The target is an HPt domain-containing protein from Sphingobacterium.

Target sequence: MKNYTILNPDVIQANMMNNRDMIRQFISLYLTQTPLDFEALKIAVANSDHTEIANKAHHIKPTMEYVGASDLRKKFQELEDYGKNKEDMEIILHYFTKTESFFQIFLQELKSYYDGISLGLLDENE

Starting binder sequence: SPKEELQRLIEEVYQAIFDVIEILNDLQELLEELEGSKNSGEIEEAIKTLKEIIKGFEKLFSNLVELYKELIKEAAQ

Folding the sequences together gives this model.
């Protein structure tokens, strides 16, 4: 039994109507796009650009919801609020660092989930 | 610029994929409602039509994902 701490397969399956082909395509989309979205947020934080921090966190936030990554959604919401409120960058950077370690686990879980579906699709005895 | 236009298109296709997922979820809820009140020929015909519409949006989802992949590949060149 796979143990997912960030990703929620039940949410993914419900959102994709248990369609394995759609789930596989959807997860491949996340593996491509979510590292790019996170990198854009990381650049905004590195530039101390509060408006861009809010914008980039806002962009990522709803995509976490579709895969049941509630903890990450909450963290991106807080980063969005910090950007909107012009919060002290020391506070933002500390929180971003915590968010980044959750995001790395999320990517590992996405890869594991994708590999499980892809192997199942190649298995002729399914 | 052509590069900026490509990035904008990628973002629009990405958003469109999520919009299609929302439509599919709404249509599935409607289908479940109609199947639960299946008591006339008019409802049966509506169910058939709705199933065909759902199949159309599933195909659109798959096509949008393929388009996204093509645009990402183009952006990497």
């Amino acid at each position: 039994m796979k143990n997912y701490t960030i990703l929620n397969p039940d949410v993914i399956q419900a959102n994709m109507m248990n369609n394995r082909d759609m789930i596989r395509q959807f997860i491949s989309l996340y593996l491509t796009q979510t590292p790019l979205d996170f990198e854009a947020l990381k650049i905004a934080v590195a530039n101390s650009d509060h408006t861009e921090i809010a914008n980039k966190a806002h962009h990522i936030k709803p995509t976490m919801e579709y895969v049941g990554a509630s903890d990450l959604r909450k963290k991106f919401q807080e980063l969005e609020d910090y950007g909107k409120n012009k919060e002290d960058m020391e506070i933002i950077l500390h929180y971003f660092t915590k968010t980044e370690s959750f995001f790395q686990i999320f990517l590992q879980e996405l890869k594991s989930y994708y590999d499980g579906i892809s192997l199942g699709l190649l298995d002729e005895n399914e | 610029s052509p590069k900026e236009e490509l990035q904008r298109l990628i973002e629009e296709v990405y958003q469109a994929i999520f919009d299609v997922i929302e439509i599919l979820n709404d249509l599935q809820e409607l289908l479940e409602e109609l199947e639960g009140s299946k008591n006339s020929g008019e409802i049966e015909e509506a169910i058939k039509t709705l199933k065909e519409i759902i199949k159309g949006f599933e195909k659109l989802f798959s096509n949008l994902v393929e388009l996204y992949k093509e645009l990402i590949k183009e952006a990497a060149q």

All structures here are modeled, and every effect on binding is a prediction drawn from them rather than a measurement.

The first mutant is Y68V, in the binder's second helix, where Y68 lies against target L29, T32 and Q33 and hydrogen-bonds to Q33. It is predicted to bind far more weakly than the starting design, which remains the running best. Valine reaches only L29, and binder I17, F18 and V65 also lose contacts. A short side chain with no polar group probably cannot span this site.

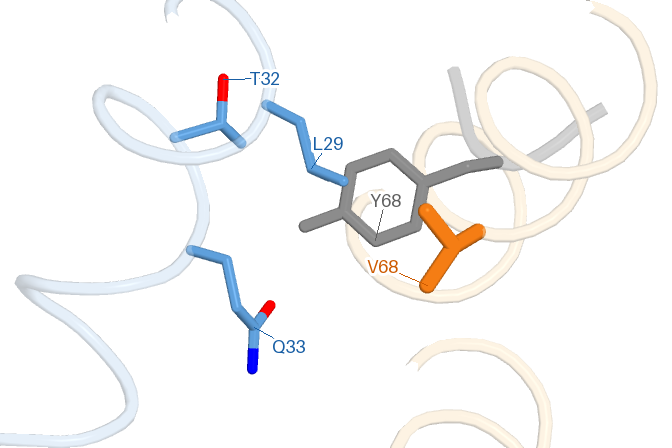
Y68V beside target L29, T32 and Q33, with the old side chain in gray, the new one in orange and target residues in blue. The close-ups each come from a single predicted structure, whose polar contacts are dashed; a bond that most other predictions lack is treated as absent in the text.

The next mutant pairs I21R in the first helix with F61L in the second. Binder I21 touches target M16, F26 and Y66, while F61 touches M22, Q25 and F26. The prediction is that it binds much worse, and the model cannot place it reliably. Putting a charge among nonpolar groups and removing an aromatic ring could each be costly, but their effects cannot be separated.

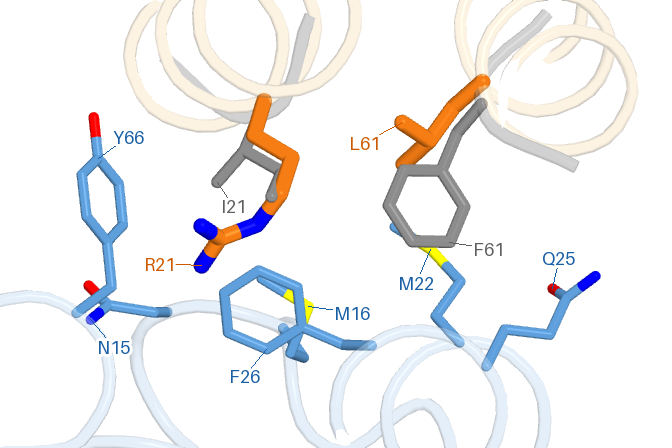
I21R and F61L laid onto the earlier design's pose, near target M16, M22, Q25, F26 and Y66.

E11K reverses the charge of a first-helix residue that only grazes target H59. The computed result is essentially no change from the running best. Lysine grazes H59 too, so neither charged side chain seems to contribute much.

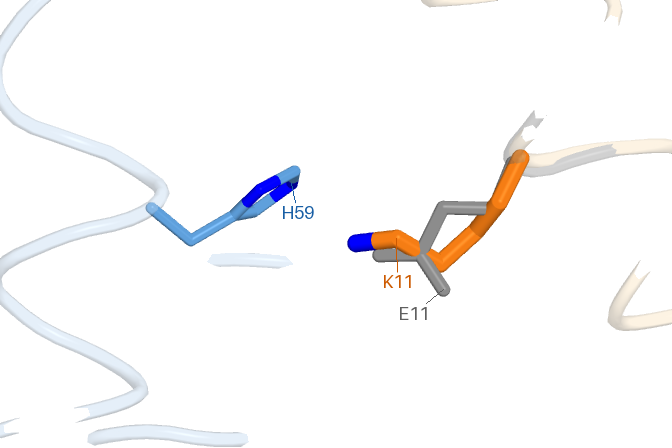
E11K beside target H59.

E22L replaces a first-helix glutamate that rests against target Y66 and hydrogen-bonds to it. Binding is expected to be on par with the running best. Leucine gives up the hydrogen bond but still lies against Y66, suggesting that nonpolar contact can serve as well here.

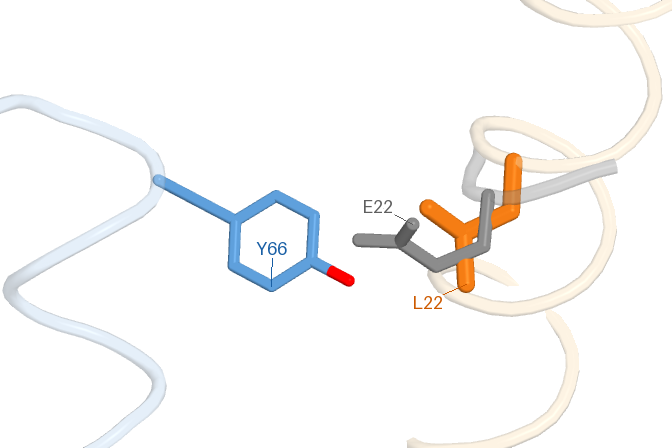
E22L beside target Y66.

S62Y and Y68E come together in the second helix. Binder S62 hydrogen-bonds to target Q25, and Y68 covers L29, T32 and Q33. This mutant is expected to bind the target less well. Y62 meets target D21, M22 and Q25 and hydrogen-bonds to the M22 backbone, while E68 retains only L29. The new contacts may not repay the lost ones, though neither mutation is tested alone.

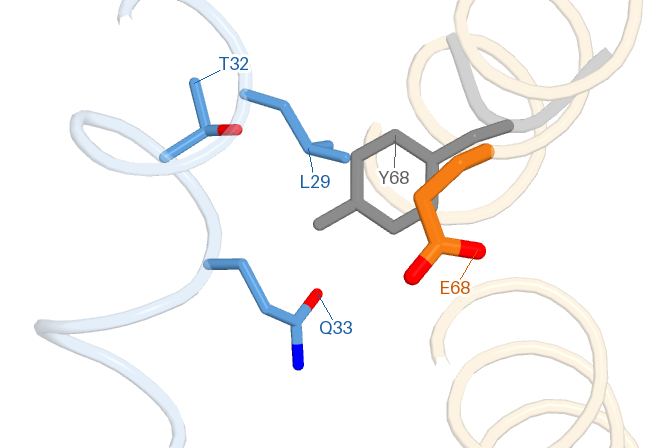
Y68E beside target L29, T32 and Q33.

E22Y returns to the binder glutamate that touches and hydrogen-bonds to target Y66. The model gives a regression from the running best. The tyrosine finds no lasting contact, and binder V65 loses target Q25. Since leucine is tolerated, the likely problem is a ring too bulky to settle against Y66.

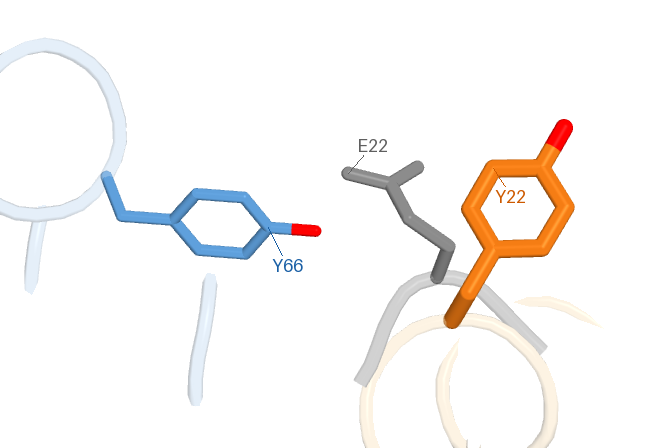
E22Y beside target Y66.

F61Y adds a hydroxyl to the binder ring that sits against target M22, Q25 and F26. The mutant is predicted to bind about as well as the running best, and it is not kept. Y61 touches target M16, M22 and Q25 and hydrogen-bonds to the backbone of M22 and F26, while binder E11 comes near the like-charged target D37. The new bonds may merely offset the cost of taking the hydroxyl out of water.

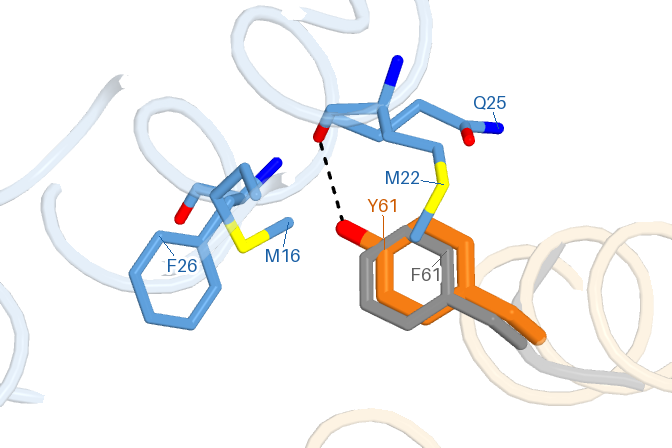
F61Y among target M16, M22, Q25 and F26.

I72E alters a residue late in the second helix that leans on target T32. In the model, it binds the target worse. Glutamate only brushes T32, Q33 and L36, so a nonpolar contact has apparently been traded for a charge with no partner.

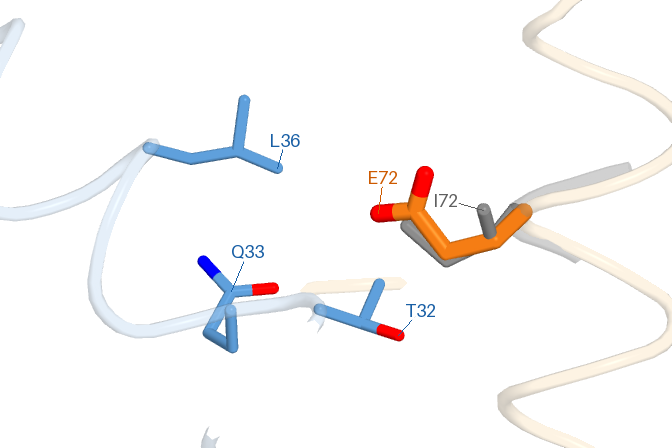
I72E near target T32, Q33 and L36.

Q28L changes a first-helix glutamine lying against M17, in a target loop. The predicted outcome is a step down from the running best. Leucine still touches M17 and would seem a natural partner for methionine, so the contacts do not explain the loss.

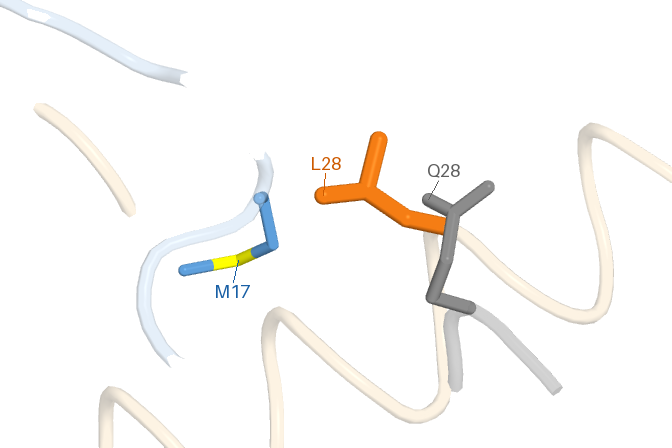
Q28L beside target M17.

Y14L and E58Y change one residue in each helix. Binder Y14 touches target L29, Q33 and T63, and E58 touches M22. The pair is predicted to show far weaker binding than the running best. L14 no longer reaches T63. Y58 keeps M22 and hydrogen-bonds to target D21, but binder F61 loses target F26. Either the smaller residue at 14 or the bulkier one at 58 could be responsible.

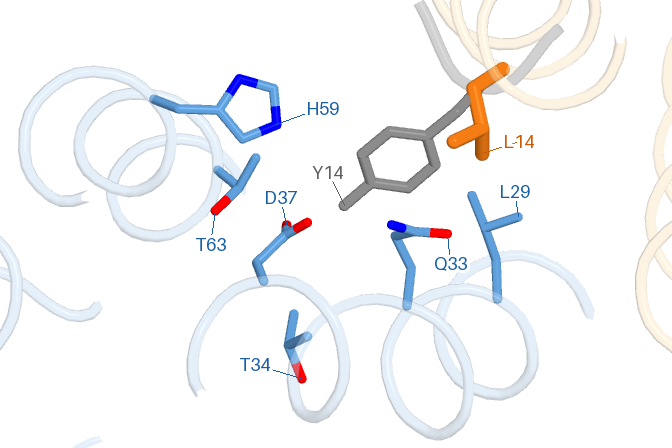
Y14L with target L29, Q33, T34, D37, H59 and T63.

I21H changes only the binder isoleucine that nestles among target M16, F26 and Y66. It is predicted to bind much worse, and no dependable arrangement of the complex emerges. Together with the arginine-bearing mutant, this suggests that the hydrophobic patch accepts polar side chains poorly.

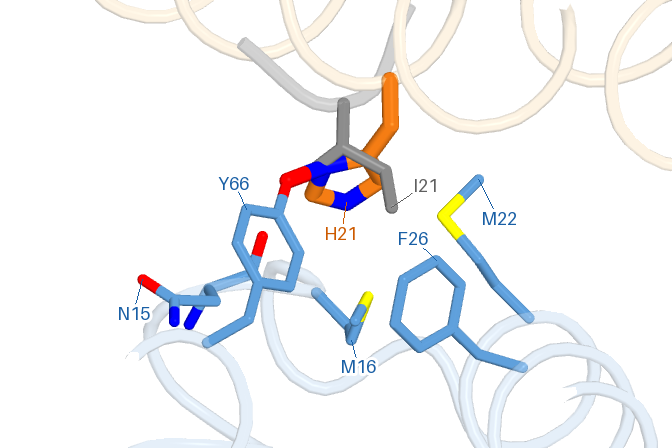
I21H near target N15, M16, M22, F26 and Y66.

F18Y in the first helix is combined with E66V in the second. Binder F18 fits among target F26, Y30, T63 and Y66, whereas binder E66 scarcely reaches Q25. The computed result is a large regression. Y18 keeps F26 and Y66 and hydrogen-bonds to Y30, but its close fit against Y30 and T63 is gone, and V66 makes no consistent contact. A hydroxyl crowding the pocket is plausible, although E66V may share the blame.

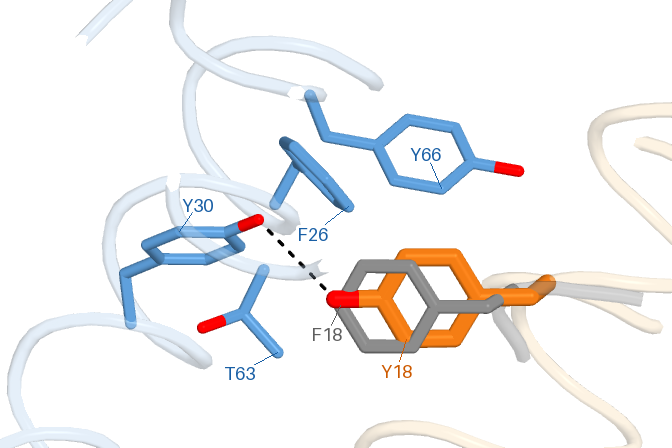
F18Y among target F26, Y30, T63 and Y66.

I17F enlarges a first-helix residue that touches target L29. Its modeled binding is far weaker than that of the running best. Phenylalanine still meets L29, but binder Y14 no longer does. The ring probably displaces its neighbor from a surface they had shared.

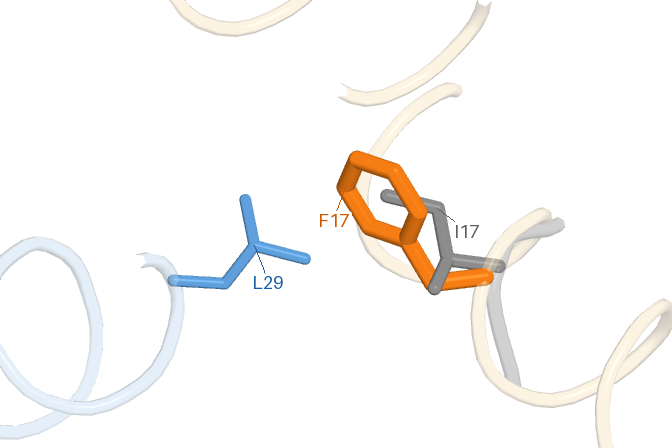
I17F beside target L29.

E11Q removes the charge from the binder glutamate that skims target H59. This mutant is expected to bind the target better, and it becomes the running best. Q11 hydrogen-bonds to H59. A neutral amide can both donate and accept hydrogen bonds, and it seems to engage the histidine as neither glutamate nor lysine does.

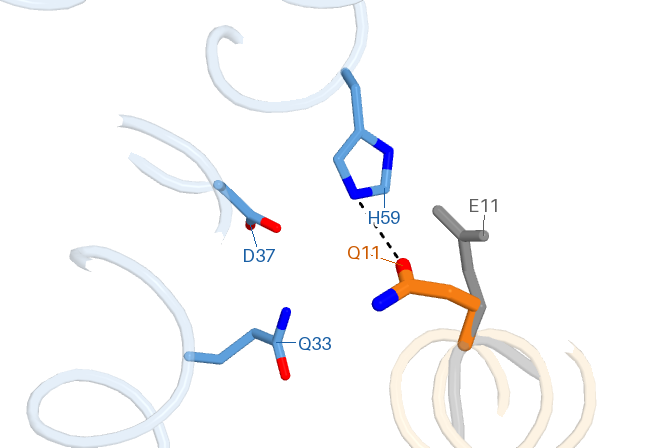
E11Q with target Q33, D37 and H59.

On this background come F18N and Y68H. Binder F18 touches target F26, Y30, T63 and Y66, while Y68 spans L29, T32 and Q33. The prediction is a steep fall from the running best. N18 retains only Y66, binder Y14 shifts toward target Y30, and binder E22 and V65 lose contacts. H68 keeps L29, T32 and the hydrogen bond to Q33, so the emptied pocket at 18 is the likelier cause, though it is not isolated.

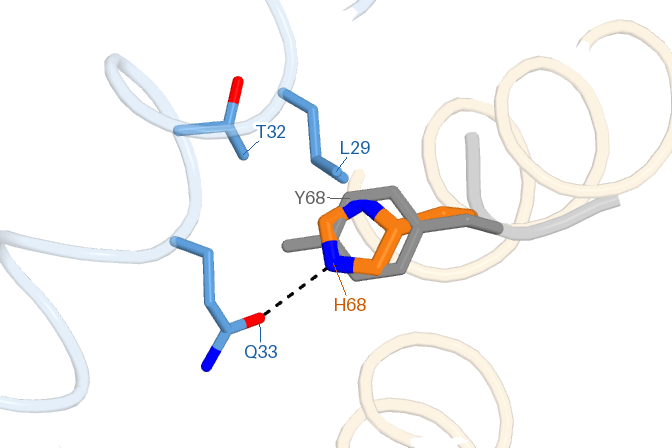
Y68H beside target L29, T32 and Q33.

Q11A and Y68M replace the binder residues that hydrogen-bond to target H59 and Q33, respectively. The mutant is expected to bind far more weakly than the running best. Alanine has no stable contact, methionine touches L29 and Q33 without a hydrogen bond, and binder I17 loses L29. New contacts elsewhere, including bonds from binder E58 to target N19 and from binder K69 to target S28, apparently cannot make up for these combined losses.

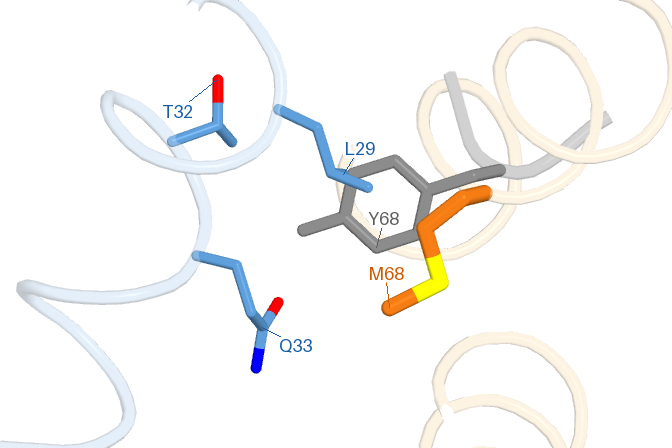
Y68M beside target L29, T32 and Q33.

E58Q is paired with Y68H. Binder E58 rests on target M22, and Y68 covers L29, T32 and Q33 while hydrogen-bonding to Q33. The model has this mutant binding better, and both mutations join Q11 in the running best. Q58 and H68 preserve those interactions. Binder N25 now bonds to the side chain of target N15 and binder I54 reaches target M17, while F61 loses target Q25. Removing a charge near the acidic target D21 may help, as may a more compact ring at 68, but the credit cannot be divided.

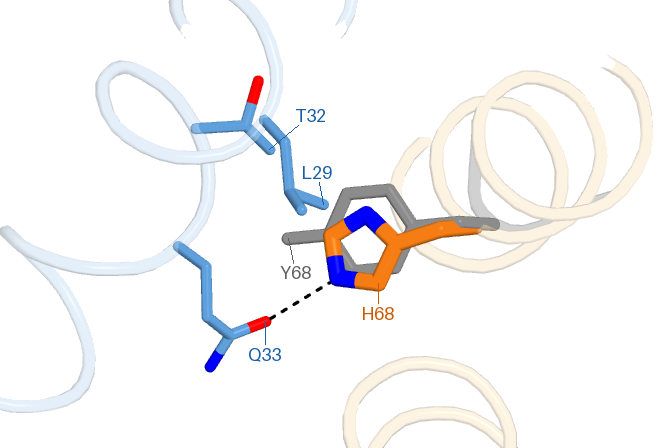
Y68H with target L29, T32 and Q33.

N25E and Q58E introduce negative charges where binder N25 hydrogen-bonds to target N15 and Q58 touches M22. The computed outcome is a regression from the running best. E25 makes only glancing contact with N15, as E58 does with target N19 and M22, and binder E22, I54 and F61 lose contacts too. Neutral amides seem to suit this region better, although the two changes are confounded.

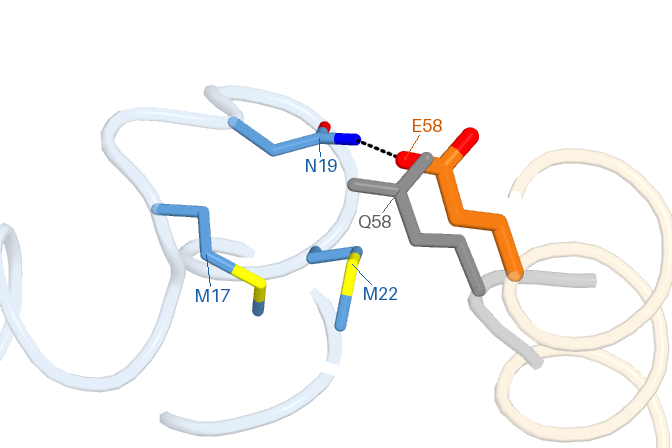
Q58E near target M17, N19 and M22.

I10M in the first helix accompanies S62Y in the second. Binder I10 is at the fringe of target Q33, and S62 hydrogen-bonds to Q25 through both backbone and side chain. The mutant is predicted to show weaker binding than the running best. M10 just reaches Q33 and L36, while Y62 touches target D21, M22 and Q25 and bonds to the M22 backbone. Binder F61 and K69 gain contact with Q25, but the N25 bond to target N15 and the I54 and V65 contacts disappear. The large tyrosine may shift the binder, though it is never tested alone.

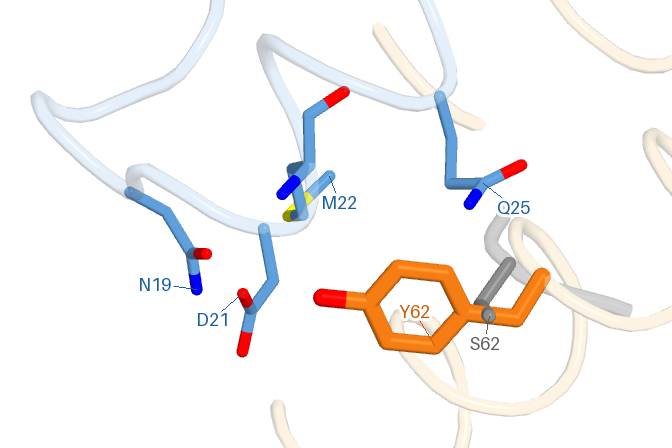
S62Y near target N19, D21, M22 and Q25.

The best design overall carries E11Q, E58Q and Y68H. It has a confidently modeled interface and is predicted to bind far better than the starting design.

Final binder sequence: SPKEELQRLIQEVYQAIFDVIEILNDLQELLEELEGSKNSGEIEEAIKTLKEIIKGFQKLFSNLVELHKELIKEAAQ

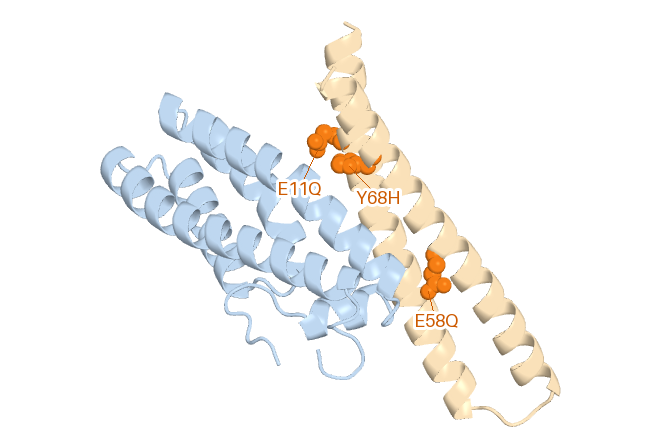
The final complex, with the target in pale blue, the binder in pale orange and the side chains that differ from the start as orange spheres.

For this target, the predictions favor a closely fitted hydrophobic center. Binder I21 and F18 cover the patch formed by target M16, F26, Y30, T63 and Y66, and every mutant with a more polar residue at either position fares much worse. Binder position 61 accepts phenylalanine or tyrosine beside target M22. Around target L29, the favored arrangement keeps binder Y14 next to an aliphatic I17. Binder position 68 does best with a ring that covers target L29 and T32 and hydrogen-bonds to Q33, as histidine and tyrosine do, and I72 supplies a nonpolar contact with T32.

At the edges, the predictions mostly favor neutral polar side chains: binder Q11 for target H59, N25 for N15, Q28 for M17, Q58 for M22 and S62 for Q25. Of these, only Q11 is shown to bring a gain by itself. Binder position 22 takes glutamate or leucine against target Y66. The changes to avoid are polar groups at 21, large rings at 17 or 22, a short side chain at 68 and a negative charge at 72. Tyrosine at 62 is also suspect, since both mutants carrying it are predicted to bind more weakly despite its new contacts.